Researcher: The target is a phage gp6-like head-tail connector protein from Bacillales, and the binder is a nanobody.

Target sequence: MEPSIALRTRLRRLLNEVIPAGGTEANTNFTDAELDLILTESVDLNAAASTGWLEKAGLLEGEIESYTTGNESYDLTSLKDKLNHAMVMANKYAEMSAAAAAKTASGVMLRVCPPKVL

Starting nanobody: QVQLQESGGGLVQAGGSLRLSCAASGRTSNIYAMGWFRQAPGKEREFVAAIKLLRDVTYDADSVKGRFAISRDNAKNTVYLQMNSLKPEDTAVYYCAAYTRAKNWDDPDAAKYWGQGTQVTVSS

A model of the two together, with the target as the first chain:
Amino acid sequence: MEPSIALRTRLRRLLNEVIPAGGTEANTNFTDAELDLILTESVDLNAAASTGWLEKAGLLEGEIESYTTGNESYDLTSLKDKLNHAMVMANKYAEMSAAAAAKTASGVMLRVCPPKVL
Amino acid sequence: QVQLQESGGGLVQAGGSLRLSCAASGRTSNIYAMGWFRQAPGKEREFVAAIKLLRDVTYDADSVKGRFAISRDNAKNTVYLQMNSLKPEDTAVYYCAAYTRAKNWDDPDAAKYWGQGTQVTVSS
């Protein structure tokens, strides 16, 4: 899909990656350029959100693995709960994207128009 | 563990160019970004540039924007800093950094691994 400032802002909210007050994109897991690339690669906003949550899950997997190779004694239960949450959200948005595609395919119209974003 | 090895530093006249390299070795699968910092004598370590490895998205400090470019070799865990139009104020030890987290990449406290540094000296 074509990225826009409005879509990027919505994607940040769906990912829980809103830039904090007084902060910058550096304070989040995603830059604006990265989110625009995710939007470009995605068929709709739900697919973009699913991709973003999968990337957050990958970051958490890497963090958990770093503790298994270090001498640090941290509470891995919280990280594993966050990982499970990210996977649940990724699957939820993937299902929402697939459901929208199924509605369009089940219509009487053989040609699919691009969805209106917003 | 991850080891970072810088190379390509040296002496260059103002207006000249250098290309720094940083090779990462060891358990690199958890490295999500790599970058460059620099430190002049008596000054704090300063962010120069970073690249996020998943999509090769780059960031440059305002002080080097348009003159320096970070890039990487997709087949290897190696990043490069192309430094053009060098000025005497670019004189510093340049440090490679690697991140296991995706944010705060302009803050030296966020880097997990550091190289030993390479000296860049720009004469007037």
């Amino acid at each position: 899909m074509e990225p826009s400032i409005a879509l990027r802002t919505r994607l940040r909210r769906l990912l829980n990656e809103v830039i904090p007050a007084g902060g910058t994109e550096a304070n989040t897991n995603f830059t604006d350029a990265e989110l625009d690339l995710i939007l470009t690669e995605s068929v709709d906003l739900n697919a973009a959100a699913s991709t973003g949550w999968l990337e957050k899950a990958g970051l958490l997997e890497g963090e958990i693995e770093s503790y298994t190779t270090g001498n640090e004694s941290y509470d891995l239960t919280s990280l594993k709960d966050k990982l499970n949450h990210a996977m649940v959200m990724a699957n939820k948005y993937a299902e929402m994207s697939a459901a929208a595609a199924a509605k369009t395919a089940s219509g009487v119209m053989l040609r699919v128009c691009p969805p209106k974003v917003l | 563990q991850v080891q970072l090895q810088e190379s390509g530093g040296g002496l260059v006249q103002a207006g000249g160019s250098l290309r720094l390299s940083c090779a990462a070795s060891g358990r690199t699968s958890n490295i999500y970004a790599m970058g460059w910092f620099r430190q002049a004598p008596g000054k704090e370590r300063e962010f120069v540039a970073a690249i996020k490895l998943l999509r090769d998205v780059t960031y440059d400090a305002d002080s080097v924007k348009g003159r320096f470019a970070i890039s990487r070799d997709n087949a290897k865990n190696t990043v490069y800093l192309q430094m053009n139009s060098l000025k005497p104020e670019d004189t510093a030890v340049y440090y490679c950094a690697a991140y296991t987290r995706a944010k705060n990449w302009d803050d030296p406290d966020a880097a997990k691994y550091w190289g030993q540094g390479t000296q860049v000296t720009v004469s007037s």

Where does the nanobody sit?

Modeller: On a glutamate-rich, mostly helical surface that includes the target's loop from Thr28 to Thr31. Numbering runs sequentially along each chain, without an antibody scheme. All structures and outcomes here are computed predictions, assessed at the interface, and none is measured.

Researcher: Round one pairs N30T in CDR1 with A102L in CDR3. The binder's Asn30 rests on target Gly62, and its Ala102 on target Asn29 and Leu59. Is the variant predicted to be a stronger binder?

Modeller: No, it is predicted to be far weaker, so the starting design remains the incumbent, our best so far. No reliable bound arrangement emerges, leaving no contacts to explain the loss.

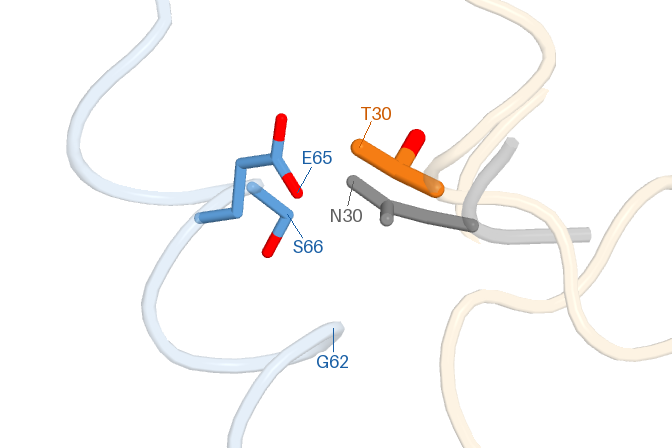
N30T near target Gly62, Glu65 and Ser66, with the old side chain gray, the new one orange and target residues blue. Only one of the repeated predictions is pictured each time, with dashes for its possible hydrogen bonds; the text follows the consensus of the predictions, so the two can differ.

Researcher: Round two combines A102N and K103H. Binder Ala102 touches target Asn29 and Leu59, while Lys103 lies along target Asn27, Thr28 and Asn29. Is the variant expected to keep, gain or lose binding?

Modeller: Likely to lose it. Asn102 keeps target Leu59 and hydrogen-bonds to the target's Asn29 backbone, but His103 reaches only target Thr28, and binder Asn30 leaves target Gly62. Histidine may follow the loop less well than flexible lysine, though either swap could be responsible.

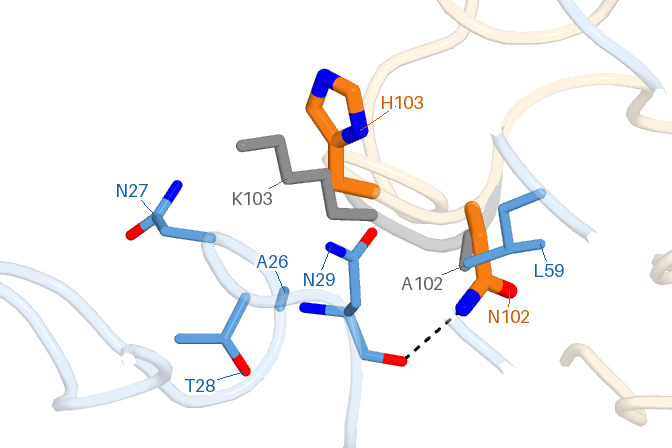
K103H and A102N with target Ala26 through Asn29 and Leu59.

Researcher: Round three brings R55Y, R101V and K103Y. Arg55 in CDR2 lies against target Leu37 and Ile38 and forms salt bridges with target Glu41 and Glu55. In CDR3, Arg101 pairs with target Glu63, and Lys103 spans target Asn27 to Asn29. Would these raise or lower predicted binding?

Modeller: Lower it, most likely. Tyr55 contacts target Glu34, Leu37 and Ile38 and hydrogen-bonds to target Glu55. Val101 only grazes target Glu63, and Tyr103 misses target Asn27. Giving up positive charges against an acidic surface is a plausible cause.

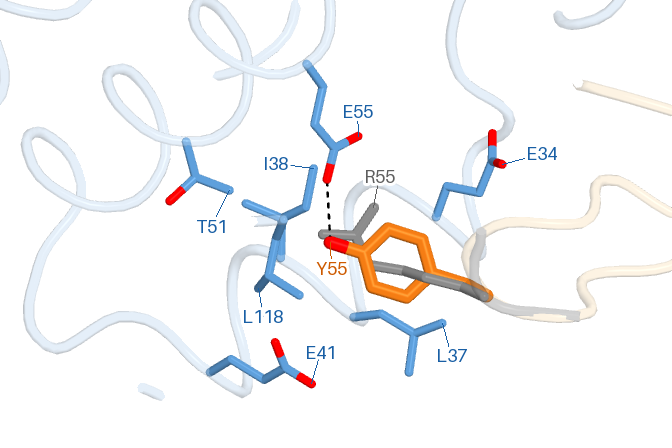
R55Y among target Glu34, Leu37, Ile38, Glu41 and Glu55.

Researcher: Round four is Y32N with A102G. Tyr32 in CDR1 hydrogen-bonds to the target's Gly58 backbone and touches its Leu59, while binder Ala102 meets target Asn29 and Leu59. How does predicted affinity compare with the incumbent's?

Modeller: The variant outperforms it, and both swaps carry forward. Asn32 still touches target Leu59, while Gly102 hardly contacts anything. Fewer contacts do not explain a gain, but smaller residues may let the binder's loops settle more comfortably.

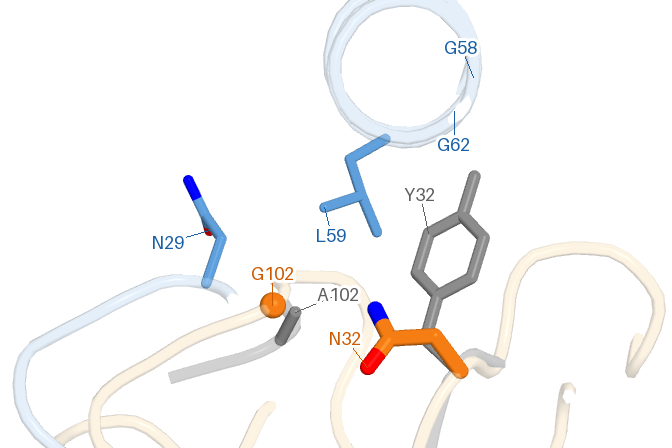
Y32N and A102G with target Asn29, Gly58, Leu59 and Gly62.

Researcher: Round five is T100V alone. Thr100 in CDR3 just brushes target Leu59. Is this a stronger binder?

Modeller: Yes, it is predicted to be stronger and becomes the incumbent. Val100 sits against target Glu63 and Ser66, and binder Lys112 gains a hydrogen bond to that serine. Valine has a methyl where threonine has a hydroxyl, so this spot seems to prefer a nonpolar side chain of similar shape.

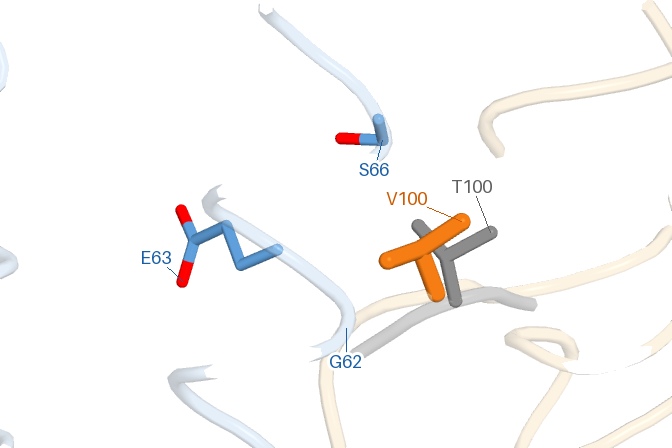
T100V beside target Gly62, Glu63 and Ser66.

Researcher: Round six has L54R, R101F and N104G. Leu54 in CDR2 touches target Glu55. Binder Arg101 forms a salt bridge with target Glu63 and a hydrogen bond with target Tyr67. Asn104 in CDR3 hydrogen-bonds to target Asn27 and, backbone to backbone, to target Ala26. Should we expect binding to hold, rise or fall?

Modeller: It is expected to fall. Arg54 adds a salt bridge to target Glu55, but Phe101 merely rests on target Glu63, and Gly104 keeps only the backbone bond. Binder Lys112 also loses target Ser66. The lost polar contacts may outweigh the new one.

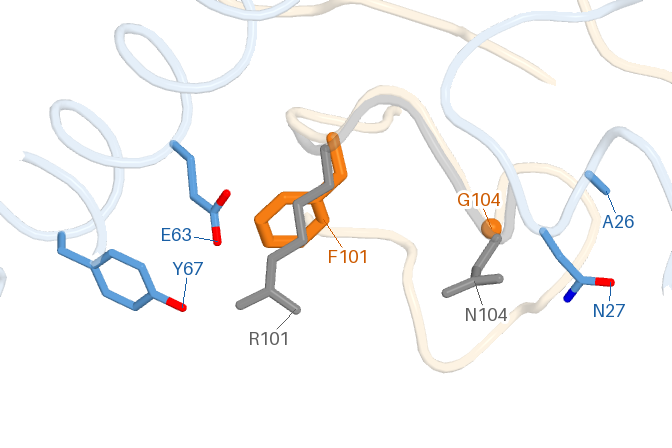
R101F and N104G with target Ala26, Asn27, Glu63 and Tyr67.

Researcher: Round seven pairs N30L with K52A. Binder Asn30 now hydrogen-bonds to the target's Gly62 backbone. Lys52 in CDR2 bonds to the target's Asn29 backbone and forms a salt bridge with its Glu34. Would the swaps raise or lower binding?

Modeller: Lower it sharply, the prediction says. The variant cannot be placed with confidence. Neither new side chain can make those polar bonds, so an anchor may be gone, though the pair does not reveal which matters more.

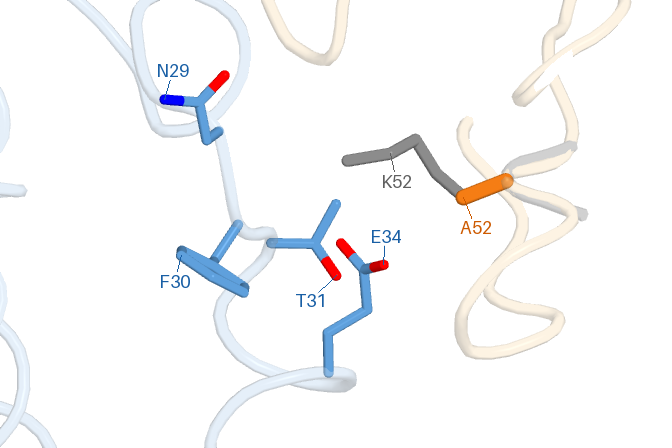
K52A, overlaid on the earlier design's pose, with target Asn29, Phe30, Thr31 and Glu34.

Researcher: Round eight takes just L54R and R101F, replacing the leucine on target Glu55 and the arginine that engages target Glu63 and Tyr67. How does modelled affinity compare?

Modeller: It falls short of the incumbent's. Arg54 again pairs with target Glu55 and Phe101 leans on target Glu63, while binder Val100 and Lys112 lose their contacts. The pair is therefore unfavorable even without N104G.

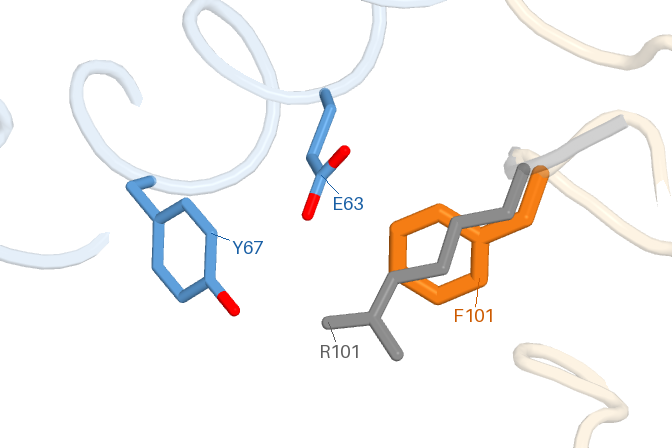
R101F beside target Glu63 and Tyr67.

Researcher: Round nine is K103P, at the lysine lying along target Asn27, Thr28 and Asn29. Is that a stronger binder?

Modeller: No, it is predicted to be weaker. Pro103 touches only target Thr28, and binder Val100 slips off target Glu63. Proline is short and restricts the backbone, so it probably covers less of the target's loop and may shift CDR3.

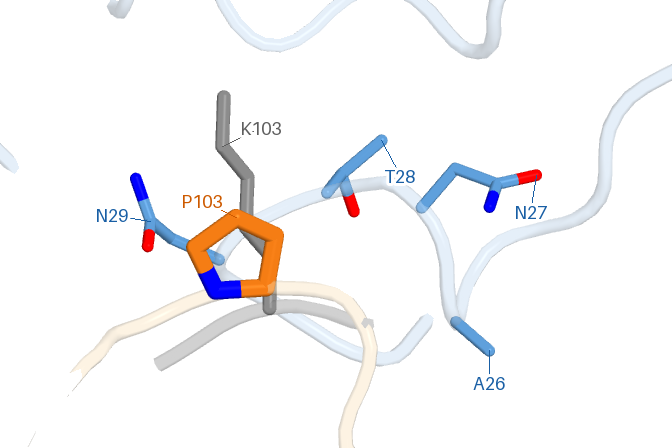
K103P with target Ala26, Asn27, Thr28 and Asn29.

Researcher: Round ten is R101F alone, at the arginine bonded to target Glu63 and Tyr67. Is it expected to keep, gain or lose binding?

Modeller: Likely to lose it. Phe101 still lies against target Glu63, but the salt bridge and hydrogen bond disappear, with nothing lost elsewhere. This isolates the swap and suggests that bulk cannot replace arginine's charged, hydrogen-bonding tip.

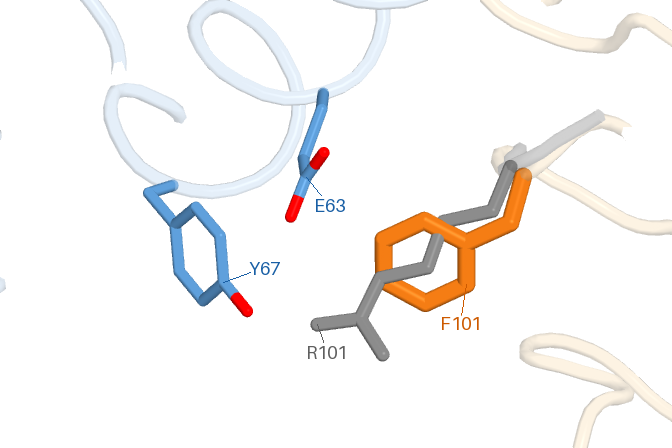
R101F with the target's Glu63 and Tyr67.

Researcher: Round eleven combines L54H and K112I. Binder Leu54 touches target Glu55, and Lys112 in CDR3 hydrogen-bonds to target Ser66. Would predicted binding go up or down?

Modeller: Down, and by a lot. No dependable placement emerges, so contacts cannot explain the drop or assign it to either swap.

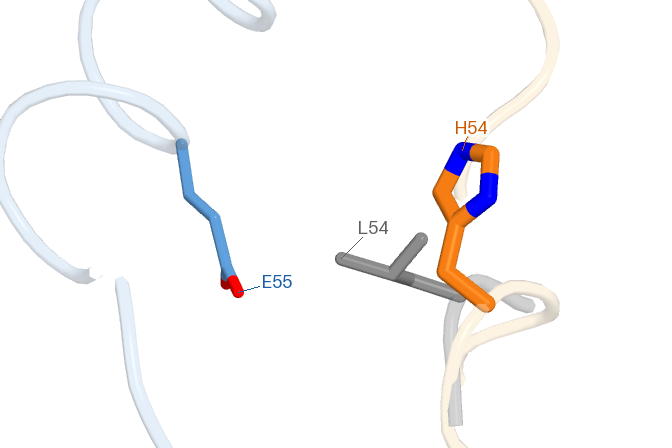
L54H, overlaid on the earlier design's pose, beside target Glu55.

Researcher: Round twelve is L54R alone, again at the leucine against target Glu55. How does its affinity compare?

Modeller: It closely matches the incumbent in the prediction, so leucine stays. Arg54 gains a salt bridge with target Glu55, while binder Arg101 loses its hydrogen bond to target Tyr67. These may cancel, or the bridge may add little because binder Arg55 already pairs with that glutamate.

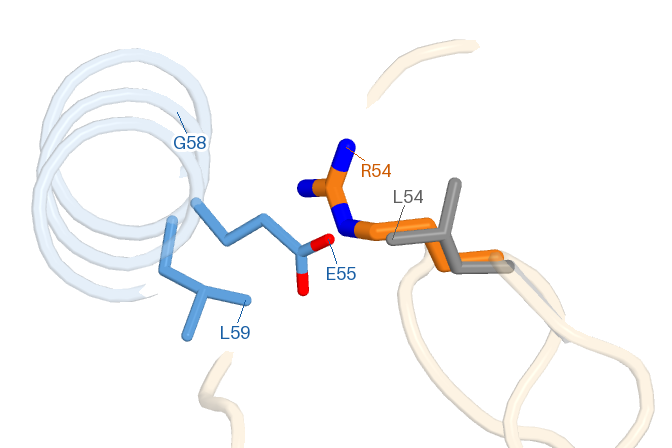
L54R near target Glu55, Gly58 and Leu59.

Researcher: Round thirteen has Y59N, N104G and W105F. Tyr59 in CDR2 now only skims target Glu25. In CDR3, Asn104 bonds to target Ala26 and Asn27, and Trp105 covers target Glu25, Ala26 and Thr31. Is this variant stronger?

Modeller: Yes, stronger as modelled, and all three swaps join the incumbent. Asn59 lightly brushes target Glu25 and Thr31, Gly104 retains the backbone bond to target Ala26, and Phe105 rests on target Ala26 and Thr31. No new bond explains the gain. Smaller side chains and a more flexible backbone may fit better, but no single swap can take the credit.

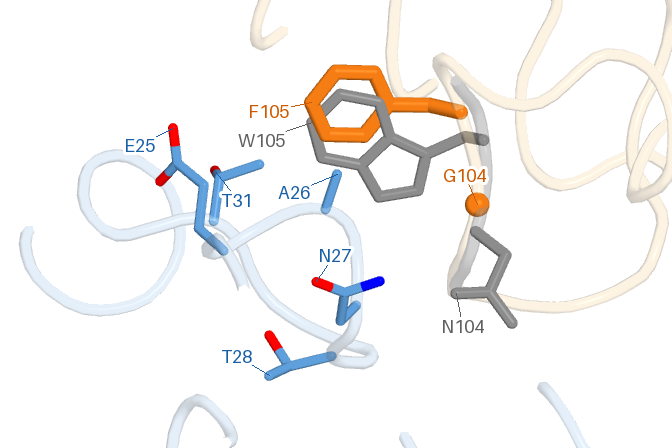
W105F and N104G with target Glu25 through Thr28 and Thr31.

Researcher: Round fourteen combines L54R, N59Y and R101F. Binder Leu54 touches target Glu55, Asn59 grazes target Glu25 and Thr31, and Arg101 pairs with target Glu63. Is binding expected to hold, rise or fall?

Modeller: It is expected to fall steeply. Arg54 bridges to target Glu55 and Tyr59 scarcely reaches target Glu25. Phe101 touches target Glu63 without a salt bridge, and binder Val100 loses that glutamate. The drop exceeds round eight's, hinting that asparagine helps at binder position 59, although the surrounding design also differs.

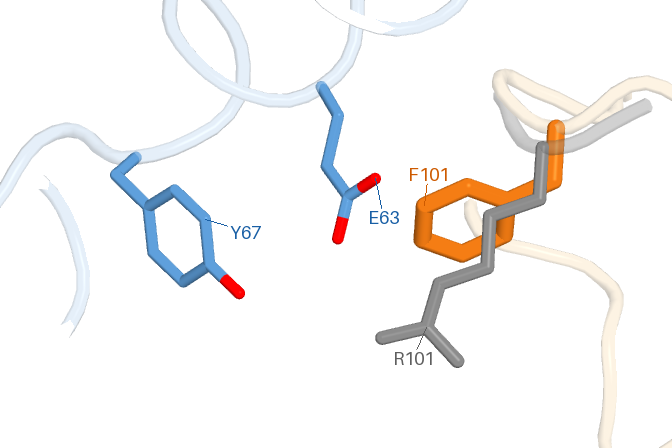
R101F shown with target Glu63 and Tyr67.

Researcher: Round fifteen is N32F with G102A. Binder Asn32 rests on target Leu59, and Gly102 hardly meets target Thr28, Asn29 and Leu59. Would these raise or lower expected binding?

Modeller: Lower it greatly, most likely. Phe32 spreads over target Gly58, Leu59 and Gly62, and Ala102 contacts target Asn29 and Leu59, yet binder Val100 loses target Glu63. Together with round four, this suggests that extra bulk around target Leu59 disturbs the fit nearby.

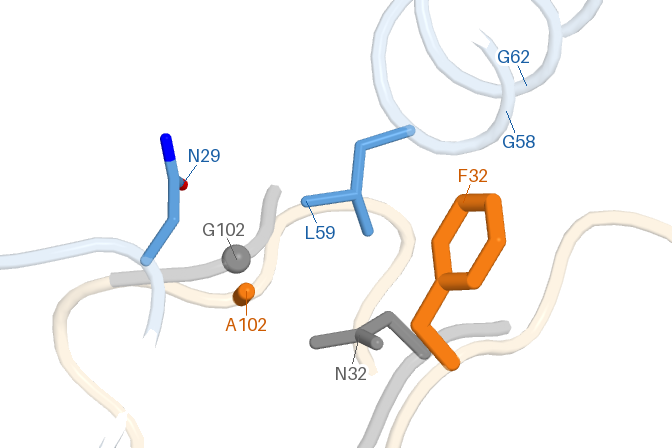
N32F and G102A with target Asn29, Gly58, Leu59 and Gly62.

Researcher: Round sixteen pairs S29F with R101N. Ser29 in CDR1 just reaches target Glu65, and binder Arg101 has its salt bridge to target Glu63. How does predicted affinity compare?

Modeller: It falls short of the incumbent's. Phe29 settles against target Glu65, but Asn101 makes only glancing contact with target Leu59 and Glu63. The missing salt bridge is the likeliest cause, consistent with every other replacement of that arginine.

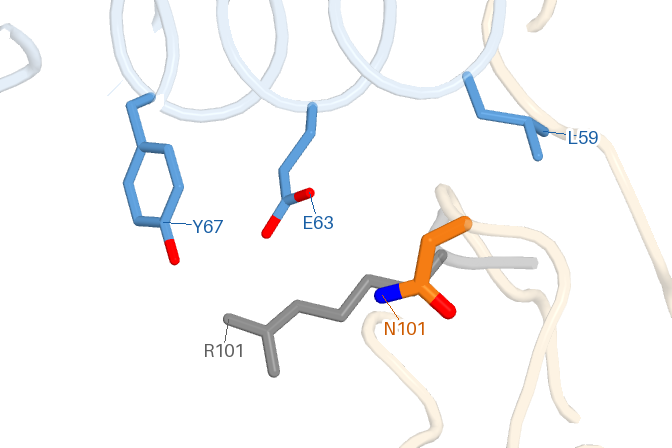
R101N near target Leu59, Glu63 and Tyr67.

Researcher: Which design is best overall?

Modeller: The one from round thirteen, carrying Y32N, Y59N, T100V, A102G, N104G and W105F. It is predicted to bind far better than the start, with a confidently modelled interface.

Final sequence: QVQLQESGGGLVQAGGSLRLSCAASGRTSNINAMGWFRQAPGKEREFVAAIKLLRDVTNDADSVKGRFAISRDNAKNTVYLQMNSLKPEDTAVYYCAAYVRGKGFDDPDAAKYWGQGTQVTVSS

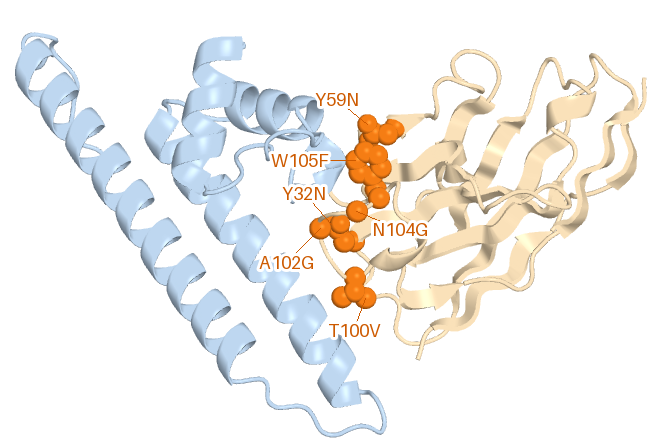
The whole final complex, with the target pale blue, the binder pale orange and side chains that differ from the start as orange spheres.

Researcher: What does this target want from a binder?

Modeller: The predictions favor long, positive side chains facing its glutamates: binder Arg27 at target Glu65, Lys52 at target Glu34, Arg55 at target Glu41 and Glu55, and Arg101 at target Glu63. Of these, only Arg101 is tested alone, and an extra arginine at binder position 54 brings no predicted gain.

They also favor a compact, nonpolar Val100 against target Glu63 and Ser66, and a long, flexible Lys103 along the target's loop. Binder Asn30 and Gly104 hydrogen-bond to the target's backbone, and Phe105 lays an aromatic ring on target Ala26 and Thr31. Small residues at binder positions 32, 59, 102 and 104 are favored too, though only grouped swaps support that.

The predictions argue against removing the salt bridges, putting proline at binder position 103, or crowding target Leu59, even when the larger side chains add contacts.